# Minibinder edits against a methyltransferase DNA binding domain

The target is the methylated-DNA-[protein]-cysteine S-methyltransferase DNA binding domain-containing protein from leotiomyceta.

Target sequence: MPRSDEAEAFFYAVYSAVQEIPHGKVTTYGHIAALVGTPQRPRQVGVCLKHLPADPSQHFNHDNVPWQRVINSKGQISPRSQPGGSRSQAQALEAEGVEVETNALGEHSVDFSRYGWFPEVLPSEEDEND

Starting minibinder sequence: HDTPKERELKSLKKEFIANVREYFRLRGLKAKSGGGLAAMYQALMEMYFARMMELFKQKIELEAQ

In silico complex, binder last:
Amino acid sequence: MPRSDEAEAFFYAVYSAVQEIPHGKVTTYGHIAALVGTPQRPRQVGVCLKHLPADPSQHFNHDNVPWQRVINSKGQISPRSQPGGSRSQAQALEAEGVEVETNALGEHSVDFSRYGWFPEVLPSEEDEND
Amino acid sequence: HDTPKERELKSLKKEFIANVREYFRLRGLKAKSGGGLAAMYQALMEMYFARMMELFKQKIELEAQ
Repeated sequence: MPRSDEAEAFFYAVYSAVQEIPHGKVTTYGHIAALVGTPQRPRQVGVCLKHLPADPSQHFNHDNVPWQRVINSKGQISPRSQPGGSRSQAQALEAEGVEVETNALGEHSVDFSRYGWFPEVLPSEEDEND
Repeated sequence: HDTPKERELKSLKKEFIANVREYFRLRGLKAKSGGGLAAMYQALMEMYFARMMELFKQKIELEAQ
């Protein structure tokens, strides 16, 4: 099996799933991984989001994939988001009305009890309105 | 609520994700298998991959209309 085939399928699945996270809600890398059938691959979800193009001519890009809505399982914005990235992600979430707390170590966190989104299946996979 | 185009896009996305899930389920089964059974799972995985890529292409084409 060529590696590029699997990686390509995974990238498209992850971006598609992230597009379904509701405005003002967050979920985890692990939950996105589970929703697309790969619960063992939360790290690879993070890789997909890091490679999300900014170029609006790309089918999946920063404008149409709400990358800011994916955080780690502790409710924290990942420190691996790049040096300006965790603050940029916090700002994007705050623009959506999501409260982001910052502790003494400069770590950004979100309260899952208020903002968490953890469906068992993607909304697009629920009942079709027939 | 949804337009015909929006309904078709939702259907394409739903089928795409279902094929991705099946691909990775089969990958897990292949990893536990040997010989002819593993080859069978590999062939099925390739079928699901081909279908998911076709669905993605159809989605792109529909969005461009």

All structures here are computed rather than measured, as is every verdict on whether an edit strengthens, weakens or preserves binding.

## Trial 1: F56I and K59M

How does the F56I/K59M variant compare with the starting design in predicted affinity? It far outperforms it and becomes the incumbent, the design on which edits are made.

In the binder's second helix, F56 lies against target Y12, H59 and F60, while K59 hydrogen-bonds to target H59. Afterwards, I56 meets target A9 and Y12, and binder M59 and I60 also settle against Y12. Surrounding that ring with aliphatic side chains may explain the gain, though neither edit can be credited alone.

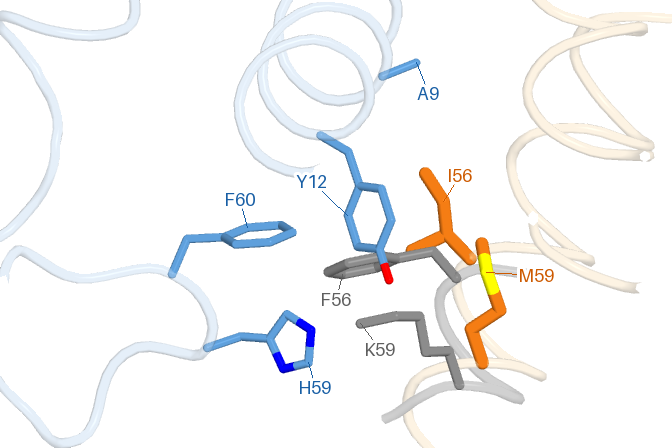
F56I and K59M beside target A9, Y12, H59 and F60, with old side chains gray, new ones orange and target residues blue. In every panel, a dashed line is a polar contact in that particular model; the text goes by what most predictions agree on, which may be fewer bonds.

## Trial 2: R27E and F49W

Should we expect R27E with F49W to leave binding intact, or change it? Predicted binding changes greatly for the worse, so the incumbent stays.

In the binder's first helix, position 27 trades a salt bridge with target E6 for one with target R41. In the second, W49 touches target D5 and E6, as F49 does. The larger ring may fit poorly there, but this trial cannot separate the edits.

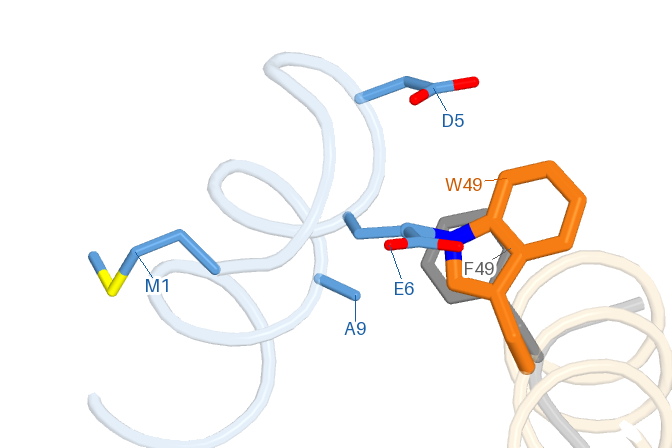
F49W beside target M1, D5, E6 and A9.

## Trial 3: F16W and R27A

Judge the F16W/R27A variant: does binding drop? Yes, it is predicted to drop sharply, and both edits are discarded.

The incumbent's F16, in the first helix, rests against target Y12 and A13, and its R27 pairs with target E6. The variant cannot be placed reliably on the target. Added bulk, the lost charge or both could be responsible.

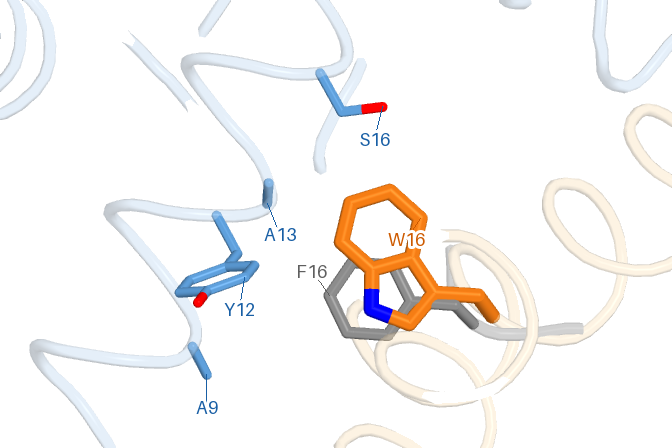
F16W beside target A9, Y12, A13 and S16.

## Trial 4: E46V

Is E46V predicted to improve on the incumbent? No, it is roughly equal and is not kept.

Neither glutamate nor valine at this second-helix position makes lasting contact with the target, which probably explains why removing the charge matters little.

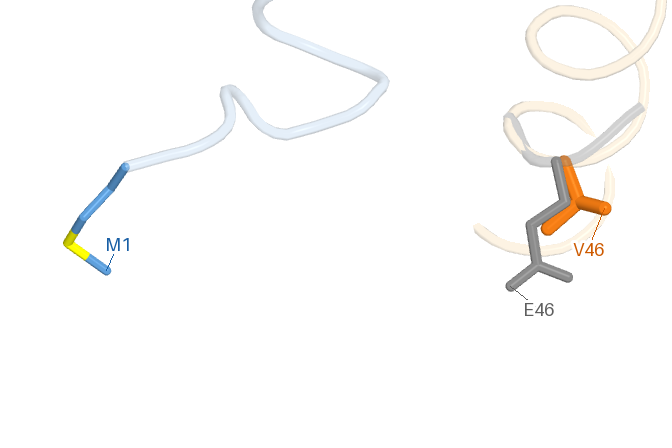
E46V with target M1.

## Trial 5: I17V

How does I17V compare with the incumbent in affinity? It is predicted to fall short, so isoleucine stays.

In the first helix, binder I17 touches target L122 and E125. Valine keeps E125 and meets target V36 but loses L122. One carbon smaller, it probably fills this space less well.

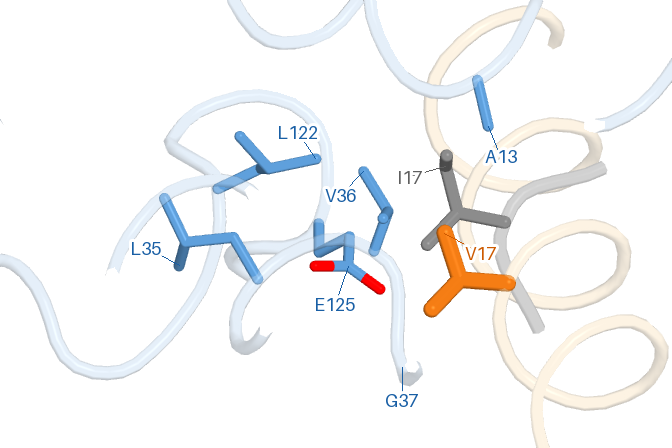
I17V among target A13, V36, L122 and E125.

## Trial 6: R27M

Should R27M preserve binding, or change it? The predicted change is for the worse, and the edit is dropped.

Binder R27 forms a salt bridge with target E6, although it sits near the like charge of target R41. Methionine only grazes either residue. Losing a salt bridge with nothing to replace it seems to outweigh any relief from repulsion.

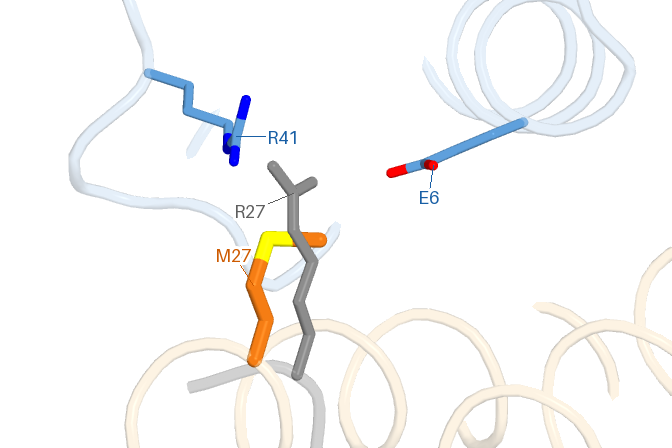
R27M beside target E6 and R41.

## Trial 7: F24N

Judge F24N: does binding to the target fall? Yes, predicted binding falls, and the incumbent stands.

From the first helix, binder F24 spans target E6, F10 and T38, whereas asparagine reaches only T38. A small polar amide apparently cannot replace the ring's broad nonpolar surface.

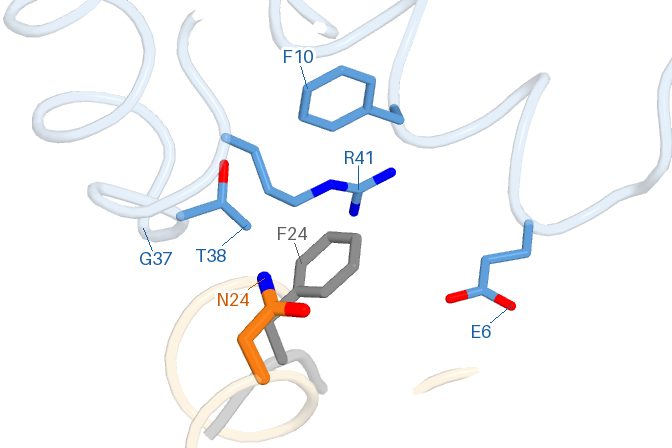
F24N among target E6, F10, T38 and R41.

## Trial 8: F16W

Is F16W alone predicted to be an improvement? No, it is a large step backward and is rejected.

With R27 retained, the variant still has no dependable placement, so tryptophan is enough to do harm. There are no new contacts to interpret, but binder F16 may fit against target Y12 and A13 too snugly to allow a larger ring.

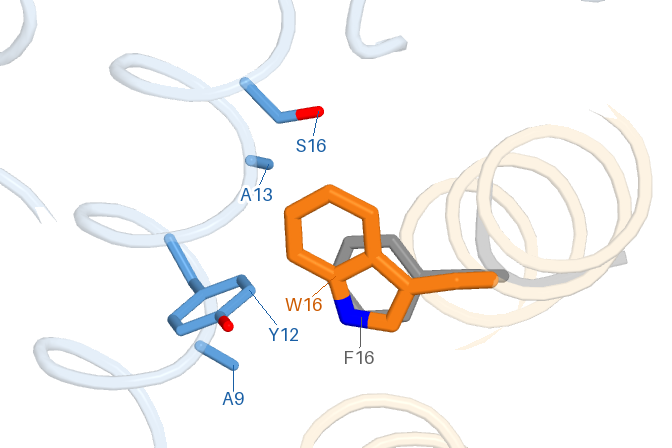
F16W with target A9, Y12, A13 and S16.

## Trial 9: I17F

How does the affinity of I17F compare with the incumbent's? It is predicted to be far higher, and this variant becomes the incumbent.

Phenylalanine keeps isoleucine's contacts with target L122 and E125 and adds target A13, S16, A17 and V36. Together with the valine result, this suggests a roomy, largely nonpolar hollow that rewards being filled.

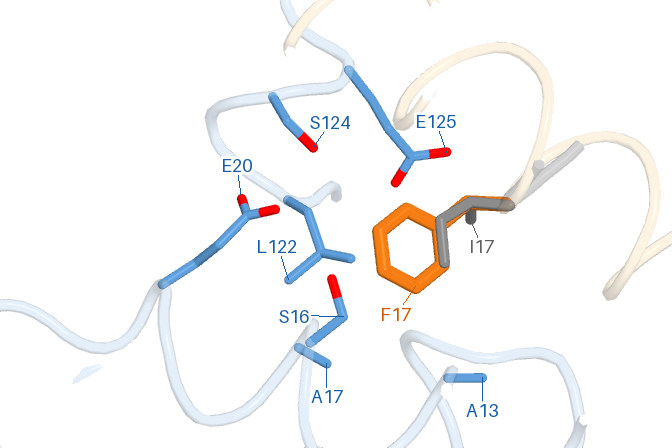
I17F among target A13, S16, A17, L122 and E125.

## Trial 10: M52I

Should we expect M52I to leave binding as it is? Predicted binding changes for the better, and the edit is carried forward.

At this second-helix position, methionine and isoleucine both merely brush target A9. The contacts do not explain the gain.

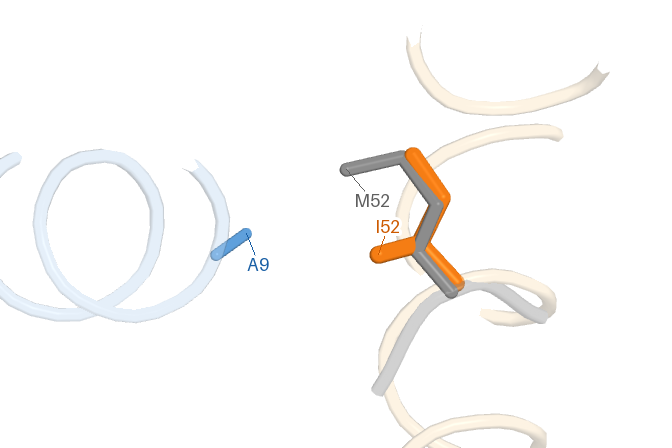
M52I beside target A9.

## Trial 11: F17D

Judge F17D: does binding weaken? Yes, it is predicted to weaken greatly, so phenylalanine remains.

Binder F17 nestles among target A13, S16, A17, V36, L122 and E125, while the aspartate variant yields no trustworthy arrangement of the complex. A short acidic side chain would probably leave the hollow unfilled and bury a charge near the target's acidic E125.

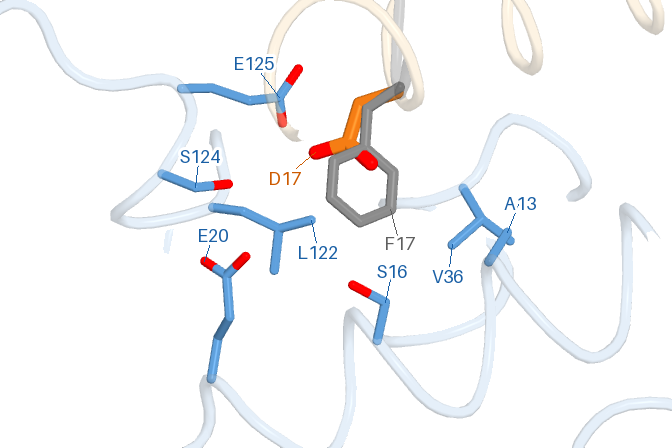
F17D laid onto the earlier design's pose, among target A13, S16, V36, L122 and E125.

## Trial 12: I56L

Is I56L predicted to improve on the incumbent? No, it is a long step backward, and I56 stays.

Binder I56 contacts target A9 and Y12, but leucine exchanges A9 for target E8. Elsewhere, binder F17 loses target A17, and binder E63 gains a hydrogen bond to target Y12. Since leucine and isoleucine are the same size, branching probably matters here, perhaps by shifting how the helices sit.

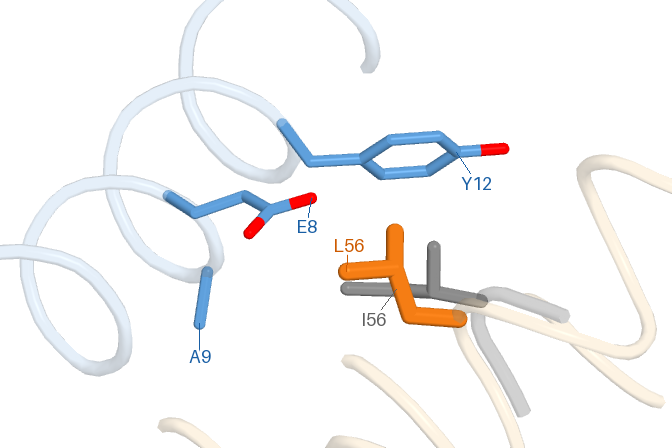
I56L beside target E8, A9 and Y12.

## Trial 13: F49L

How does F49L compare in predicted affinity? It outperforms the incumbent and takes its place.

Leucine keeps the contacts with target D5 and E6 and gives up target M1. Binder I52 now rests properly on target A9, and binder M53 gains target D5 and E8, although binder F17 loses target V36. The smaller side chain may let the second helix settle closer.

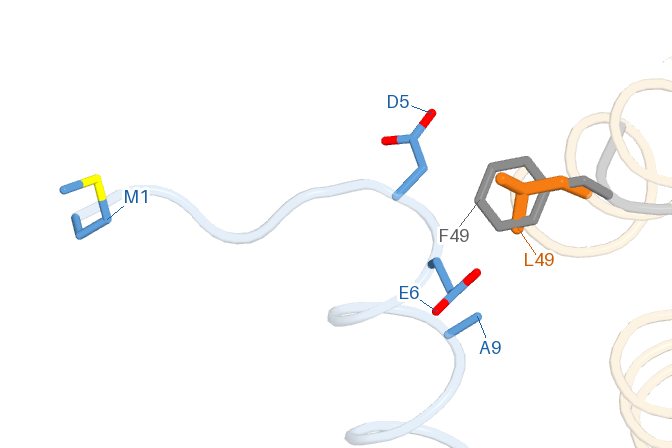
F49L beside target M1, D5, E6 and A9.

## Trial 14: K10L

Should K10L leave binding intact, or alter it? It is predicted to leave it intact, and the incumbent is unchanged.

Both side chains touch target S124 from the first helix. Nearby, binder K13 gains a salt bridge with target E20 while binder K14 loses one with target D127, so the shifts may cancel.

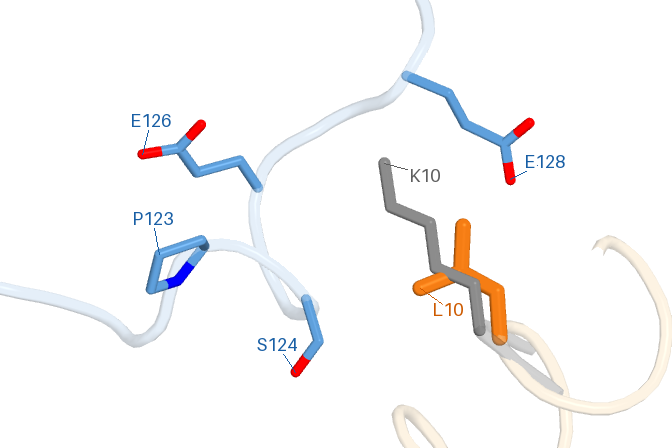
K10L beside target P123, S124, E126 and E128.

## Trial 15: R27E

Judge R27E on its own: does binding drop? No, it is predicted to hold steady, and R27 is retained.

Arginine pairs with target E6 and lies near the like-charged target R41, and glutamate reverses those roles. Either charge thus finds a partner, which methionine cannot. This points to F49W as the likelier cause of the loss in trial 2, although the incumbent has changed since.

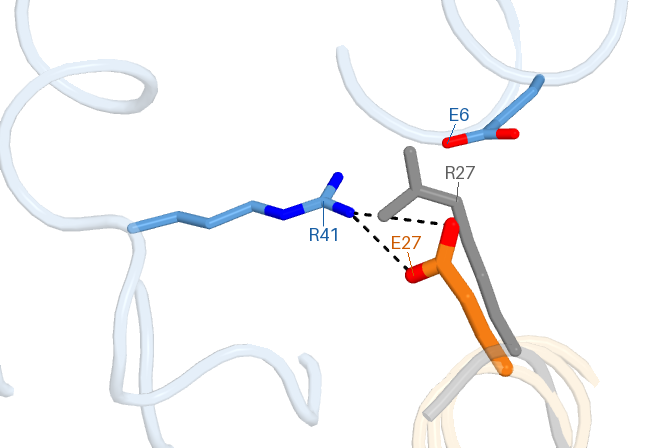
R27E beside target E6 and R41.

## Trial 16: F24W

Is F24W predicted to be an improvement on the incumbent? No, the two are about equal, and F24 stays.

Tryptophan keeps the contacts with target E6, F10 and T38 and adds target R41. The site appears to accept a larger ring without rewarding it.

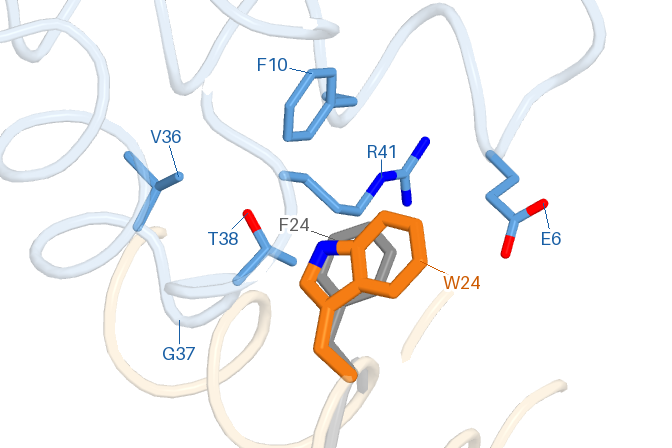
F24W among target E6, F10, T38 and R41.

## The design with I17F, F49L, M52I, F56I and K59M

The last incumbent is the best design overall. Its interface is modelled with confidence, and it is predicted to bind far better than the start.

Final sequence: HDTPKERELKSLKKEFFANVREYFRLRGLKAKSGGGLAAMYQALMEMYLARIMELIKQMIELEAQ

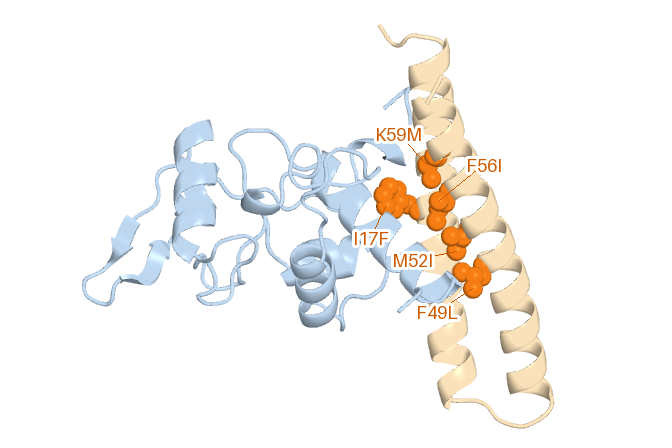
The whole final complex, with the target pale blue, the binder pale orange and side chains that differ from the start as orange spheres.

## What this target wants

On the binder's first helix, the predictions favor aromatic side chains sized to their sites. Phenylalanine suits position 17, between target A13 and L122, and position 16, against target Y12 and A13. Position 24 takes phenylalanine or tryptophan against target F10. Position 27 does best with a charge, of either sign, that can pair with target E6 or R41.

On the second helix, they favor aliphatic side chains: L49 by target D5 and E6, I52 on target A9, and I56 with M59, introduced only as a pair, around target Y12.

They disfavor tryptophan at binder position 16, valine and especially aspartate at 17, asparagine at 24, methionine at 27, leucine at 56 and, less certainly, tryptophan at 49.